# Side-chain requirements of a minibinder against *Oligoflexus* acylphosphatase

The site considered here, on an acylphosphatase from *Oligoflexus*, poses a problem of mixed chemistry. Two helices and the adjoining loops present a largely nonpolar surface, rich in alanine and bordered by acidic side chains. A binder must cover the nonpolar part without stranding those carboxylates away from water or a polar partner. All structures and changes in binding described below are computed predictions, not measurements.

Target sequence: MGKVAKRYYFKGRVQGVGFRYHTHSIAAAFPVQGFVQNLPDGRVEMHAEGEEEVLAALVEAIQDRFTGYIHSYEVQDVTALQLKGFEIRR

Starting minibinder, 79 residues: LTRRERYQAMTEQELKETLAYTKSLEAAVVASANQRFRELEAEGAPQADVDLTQRLLRAALGHFGRVKALLEETIKAKQ

Backbone model:
């Protein structure tokens, strides 16, 4: 139980559909930090830092909003970057 | 391991501590979402932004509700 950092790689119809904008808006309502960005391979990367159960709730909220768009995602435990907010990166 | 399997391996005291901590995390999410509602209201944000925030809060409360219910069930099974 404690703060962790994770990277999520979302696959599906996730680019060109407002996914980054809405994920940023969703994350703004949670006590988390990180960023979201498009990858050249068509996936969207989300880096999120926060309490593990809060991150689980965040991902559930994202999946709920994008029902039918997210086909799968991968998650990695990563080293925290100690970010101050949640941003859209290019 | 599944969440159920992890909890089944924990002691009753560890489960009670986890339940209390889960409730505190839920409260933090609710507080954060309520602050977001106030920001959106102050900005005169479109209804779609308010609706999105409401939807995500509902999903988060559902998540925490399920986690708390499993913890409570597991605690009861150890009593």
């Amino acid at each position: 139980m404690g703060k962790v950092a994770k990277r999520y790689y979302f696959k599906g119809r996730v680019q060109g559909v407002g996914f980054r904008y809405h994920t940023h808006s969703i994350a703004a309502a949670f006590p988390v930090q990180g960023f979201v960005q498009n990858l050249p391979d068509g996936r969207v990367e989300m880096h999120a830092e926060g309490e593990e159960e809060v991150l689980a709730a965040l991902v559930e909220a994202i999946q709920d909003r994008f029902t039918g768009y997210i086909h799968s995602y991968e998650v990695q435990d990563v080293t925290a970057l100690q970010l101050k907010g949640f941003e859209i990166r290019r | 391991l599944t969440r159920r399997e992890r909890y089944q391996a924990m002691t009753e005291q560890e489960l009670k501590e986890t339940l209390a901590y889960t409730k505190s995390l839920e409260a933090a999410v609710v507080a954060s979402a309520n602050q977001r509602f106030r920001e959106l209201e102050a900005e005169g944000a479109p209804q779609a932004d308010v609706d999105l925030t409401q939807r995500l809060l509902r999903a988060a409360l559902g998540h925490f509700g399920r986690v708390k219910a499993l913890l409570e069930e597991t605690i009861k099974a150890k009593q």

The binder's second and third helices lie across the site, and its first helix reaches the acidic rim. Each step alters the reference, meaning the best design so far, and is compared with it. Changes always refer to binder residues.

## Step 1. A33->F/H63->F

Binder A33, in helix 2, makes a backbone hydrogen bond with target A29. H63, in helix 3, hydrogen-bonds to target E53 and E60 and lies against A56, A57 and E60.

Predicted binding is much stronger, and this variant becomes the reference. F33 rests on target A29 and F30, while F63 covers E53, A56, A57 and E60. The old hydrogen bonds disappear, as does the contact of binder R36 with target A28. Burying alanines and glutamate methylenes under aromatic rings plausibly outweighs these losses, although the gain cannot be divided between the two changes.

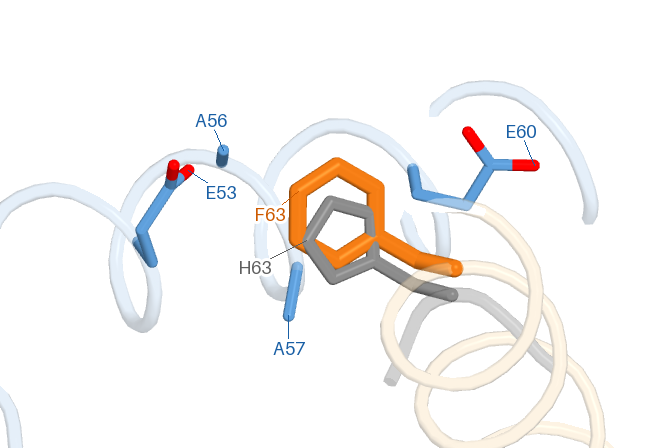
H63->F beside target E53, A56, A57 and E60, with the old side chain in gray, the new one in orange and target residues in blue. Only one of the repeated predictions is pictured each time, with dashes for its possible hydrogen bonds; some don't hold up in repeat predictions, and the text doesn't count them.

## Step 2. R6->H

In the reference, R6 of helix 1 forms a salt bridge with target E53. With histidine, the design is expected to be a much weaker binder. H6 makes no lasting contact with the target, probably because it is shorter than arginine and mostly uncharged at neutral pH.

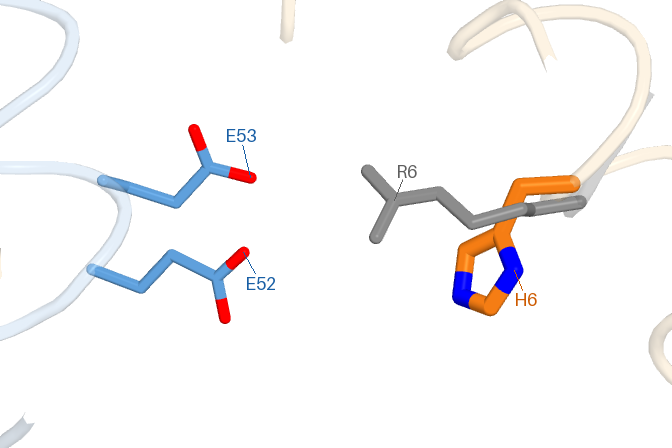
R6->H near target E52 and E53.

## Step 3. F63->I

The ring of F63 spans target E53, A56, A57 and E60. Isoleucine makes predicted binding far weaker. The variant cannot be placed reliably on the target, so its contacts are unknown. Hydrophobicity alone seems insufficient here: a compact, β-branched side chain may be unable to cover the same stretch of helix as a flat ring.

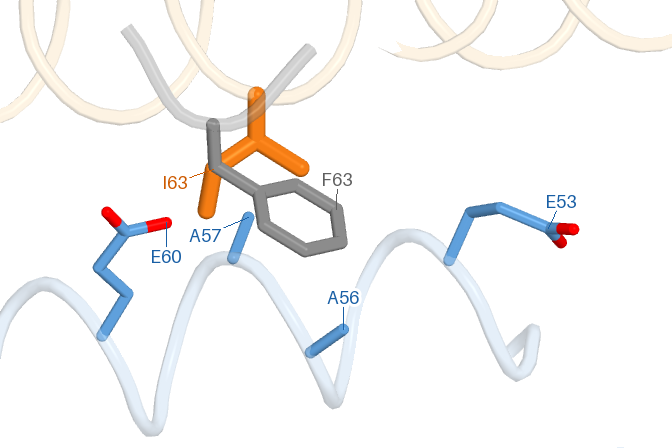
F63->I with target E53, A56, A57 and E60.

## Step 4. A59->Y/F64->M

Both residues belong to helix 3, where A59 touches target A61 and D64, and F64 lies against target E53 and A57.

The pair greatly weakens predicted binding. Y59 adds a contact with target E60, but M64 has no consistent partner. Binder R36 regains target A28, whereas binder V29 leaves target F30 and V54, and binder R55 loses its hydrogen bond to the backbone of target D64. This spread suggests a shift in the helices' seating, which either change could cause.

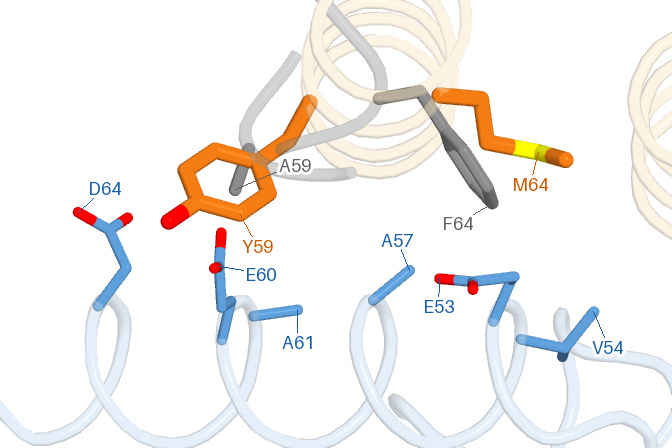
A59->Y/F64->M among target E53, V54, A57, E60, A61 and D64.

## Step 5. Y21->W

Y21, in helix 2, leans on target M1 and hydrogen-bonds to target E51. The tryptophan variant is predicted to bind much more weakly. W21 keeps the methionine contact but not the hydrogen bond, which suggests that the tyrosine hydroxyl is useful in this reference.

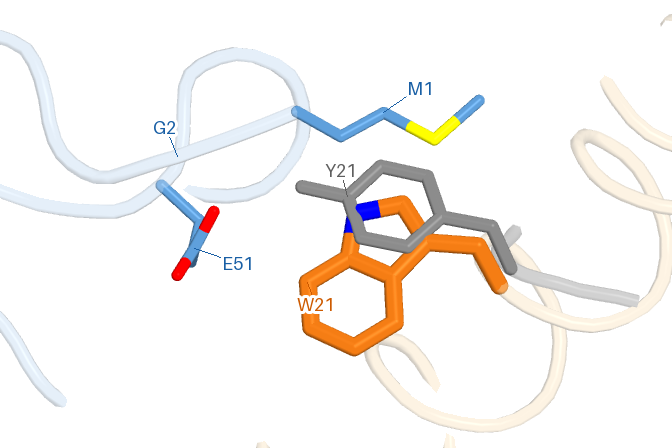
Y21->W near target M1, G2 and E51.

## Step 6. F33->A/A60->V

Binder F33 covers target A29 and F30, and binder A60 meets F30 from helix 3.

Predicted binding falls sharply. A33 only grazes target A29, V60 still touches F30, and binder F63 loses target E53. Removing the ring presumably uncovers nonpolar surface, while valine may crowd a close approach; the pair does not separate these effects.

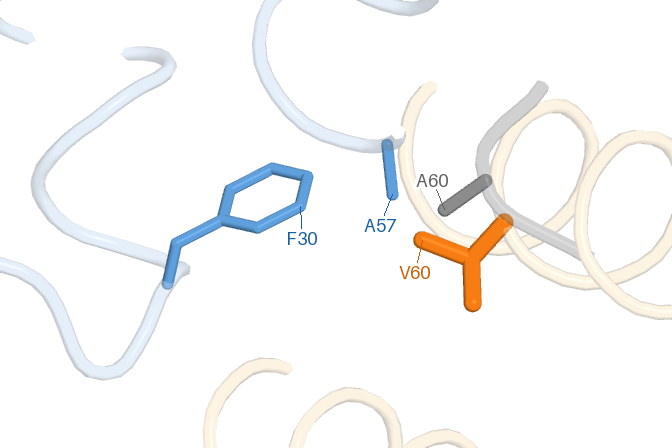
A60->V beside target F30 and A57.

## Step 7. R6->L

This step again replaces the arginine that pairs with target E53. A much weaker binder is expected. Like histidine, leucine fails to engage the target, and together the two results point to a need for reach and positive charge.

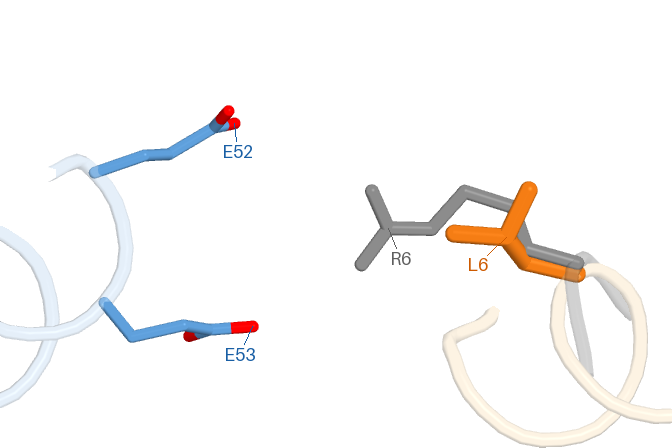
R6->L near target E52 and E53.

## Step 8. A59->V/F64->N

Binder A59 sits against target A61 and D64, and binder F64 against target E53 and A57.

Binding is predicted to be far weaker. V59 reaches target E60 as well, but N64 makes no stable contact. Binder R36 again picks up target A28, while binder V29 loses target F30, F63 loses E53, and R55 loses its backbone hydrogen bond to D64. Removal of the F64 ring is shared with step 4 and is a plausible common cause, though it is never tested alone.

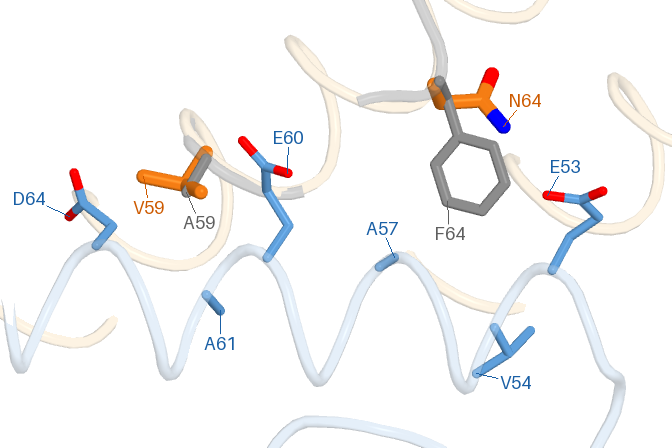
A59->V/F64->N among target E53, V54, A57, E60, A61 and D64.

## Step 9. L25->I/S32->K

In helix 2, L25 contacts target E51, E53 and V54. S32 hydrogen-bonds to the backbone of target A29 and touches F30 and P31.

Together the changes make predicted binding much weaker. I25 retains only E51. K32 lies along target A29, F30 and P31 without the hydrogen bond, and binder R36 loses A29. Poorer nonpolar fit at position 25 and the missing hydroxyl at position 32 could each contribute.

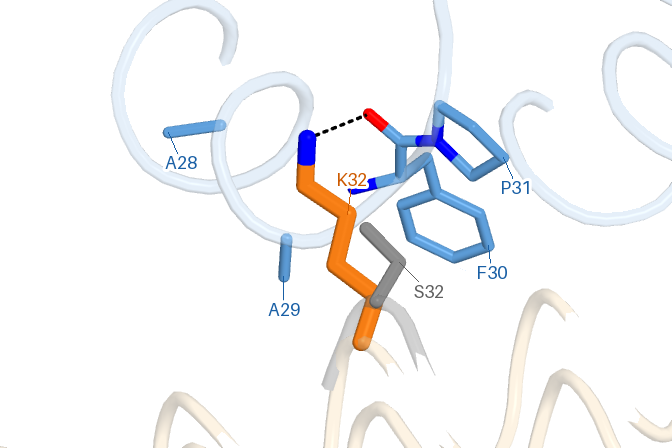
S32->K with target A28, A29, F30 and P31.

## Step 10. A60->I

The methyl group of binder A60 touches target F30. Enlarging it to isoleucine gives a far weaker predicted binder, for which no dependable bound arrangement emerges. The likeliest explanation is a lack of room, consistent with the valine-containing variant of step 6.

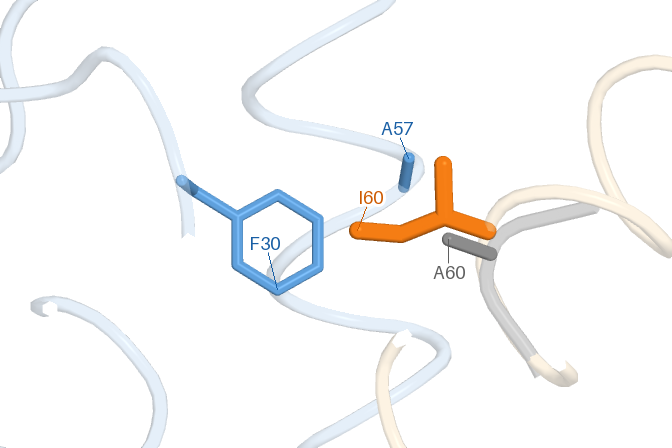
A60->I, superimposed on the reference pose, with target F30 and A57.

## Step 11. T53->L

Binder T53, in helix 3, has no persistent contact with the target. Predicted binding is stronger with leucine, and the change is carried forward. L53 just brushes target A29, while binder A59 loses target A61. These contacts explain little; leucine's greater helix propensity may help by steadying the binder.

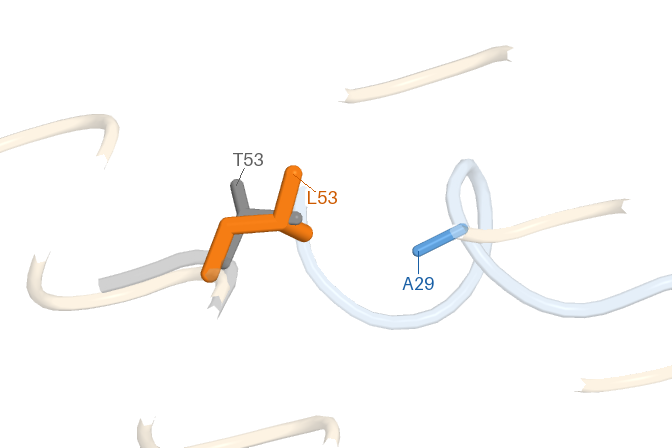
T53->L near target A29.

## Step 12. Y21->W/L56->Y

Binder Y21 engages target M1 and E51, and L56, in helix 3, lies against target I26 and A61.

Predicted binding is essentially unchanged, so the reference stands. W21 again keeps only M1, and Y56 contacts target I26 and R65. Binder L52 loses R65, but F33 gains a backbone hydrogen bond to target A29 and binder A59 recovers target A61. Since W21 alone was costly in step 5, Y56 may compensate for it, although the reference now also contains L53.

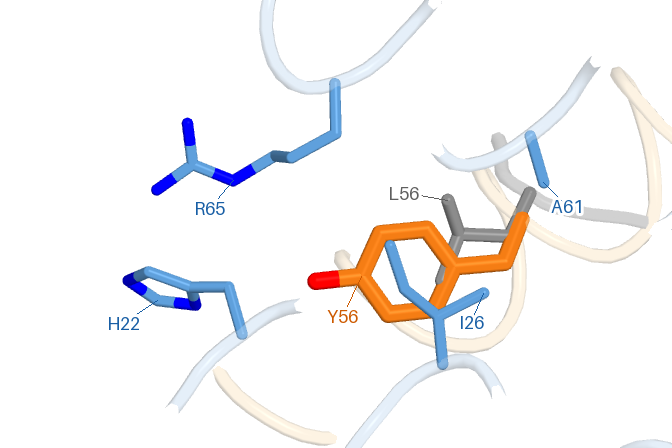
L56->Y among target H22, I26, A61 and R65.

## Step 13. A59->V/E72->I

Binder A59 now touches only target D64, and E72, farther along helix 3, has no regular target partner.

This design is expected to be a stronger binder and becomes the reference. V59 contacts target E60 and D64, while I72 stays off the interface. Binder R3 gains a nonpolar contact with target E53, and the salt bridge from R6 to E53 is re-established. Valine may fill its space better, but an indirect effect of I72 cannot be excluded. Its acceptance here also suggests that N64 was the main liability in step 8.

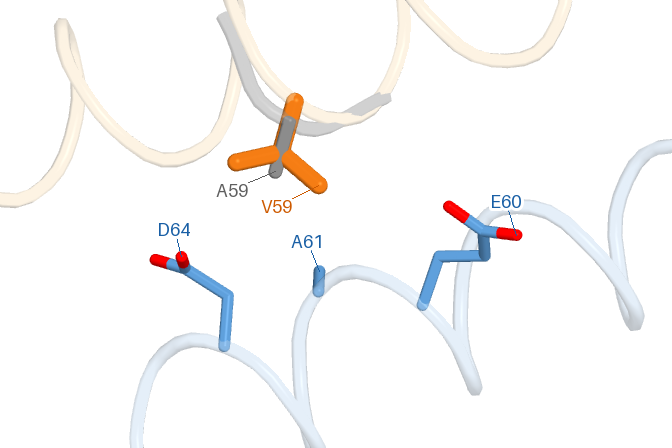
A59->V beside target E60, A61 and D64.

## Step 14. Y7->T/F63->L

Y7, in helix 1, makes only glancing contact with target E53, whereas F63 covers target E53, A56, A57 and E60. Predicted binding is much weaker, and the variant's position on the target is uncertain. Loss of the F63 ring would fit step 3, but the change at position 7 may also matter.

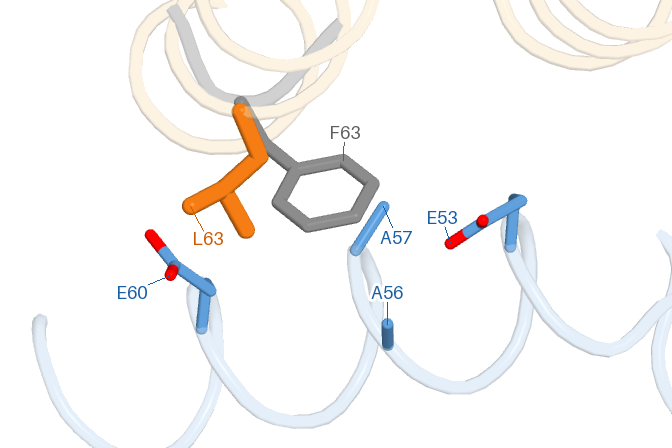
F63->L, superimposed on the reference pose, with target E53, A56, A57 and E60.

## Step 15. Y7->R/L56->M

Binder Y7 lies at the fringe of target E53, and L56 contacts target I26 and A61. A far weaker binder is predicted, again without a trustworthy model of the complex. This step and the previous one both remove Y7, so the tyrosine may support the binder's fold, but the more flexible M56 could equally be responsible here.

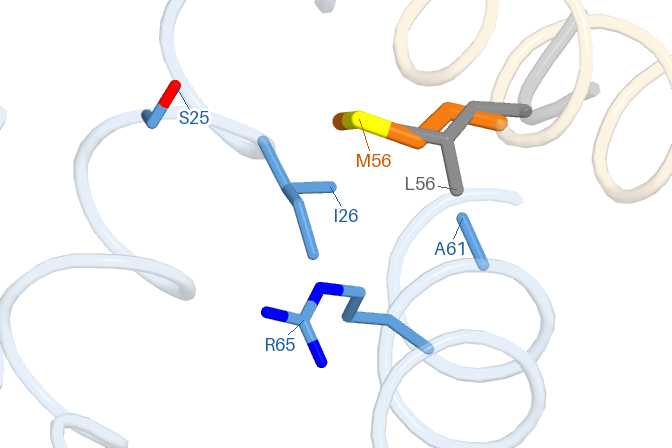
L56->M, superimposed on the reference pose, with target S25, I26, A61 and R65.

## Step 16. R3->K

R3, in helix 1, both lies against target E53 and forms a salt bridge with it. Lysine leaves predicted binding about the same, and the reference is retained. K3 keeps the salt bridge without the additional packing, suggesting that charge is what matters most here.

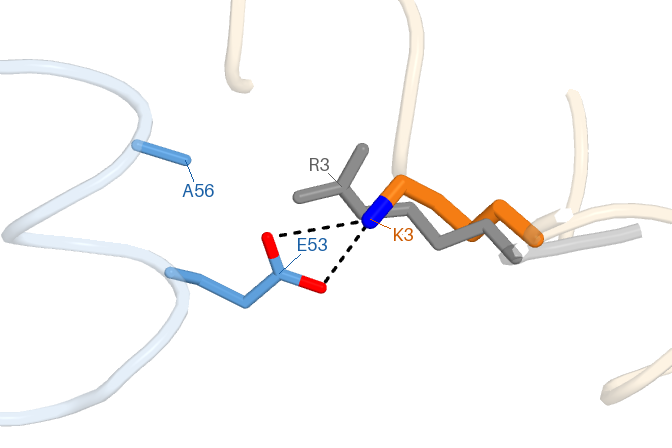
R3->K near target E53 and A56.

## The resulting design

The best design is that of step 13, carrying A33->F/T53->L/A59->V/H63->F/E72->I. Its interface is modelled with confidence, and its predicted binding is much stronger than that of the starting design.

Final sequence: LTRRERYQAMTEQELKETLAYTKSLEAAVVASFNQRFRELEAEGAPQADVDLLQRLLRVALGFFGRVKALLIETIKAKQ

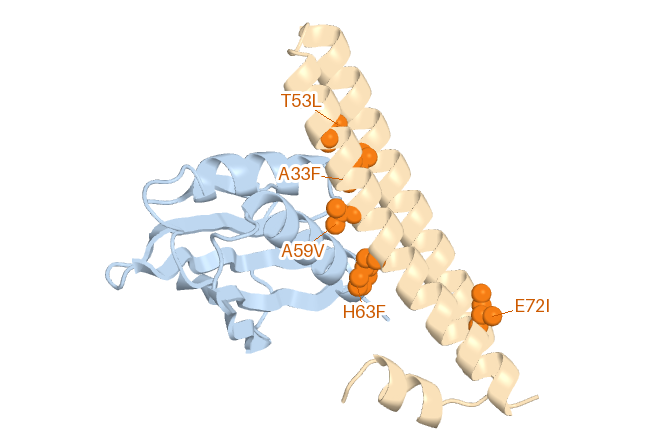
The final complex, with the target in pale blue, the binder in pale orange and side chains that differ from the start as orange spheres.

## What the target asks of a binder

The predictions favor aromatic cover for the nonpolar surface: binder F63 over target A56 and A57, F64 against V54 and A57, and F33 on A29 and F30. Only F63 is tested by a single substitution. Between these rings, binder position 60 appears to need a side chain as small as alanine. Leucine is favored at position 53, and valine suits position 59, at least alongside I72.

At the acidic rim, the predictions favor long, positive side chains facing target E53: arginine at binder position 6, and arginine or lysine at position 3. Binder R55 and R66 pair with target D64 and E60, though neither is varied. Y21 and S32 supply hydrogen bonds to target E51 and the A29 backbone, with Y21 proving replaceable only in a variant that also carries Y56.

The changes to avoid on these predictions are an aliphatic residue at binder position 63, added bulk at 60, and loss of charge at 6. Replacing Y7, L25, S32, F33 or F64 also warrants caution, although that evidence comes entirely from paired changes.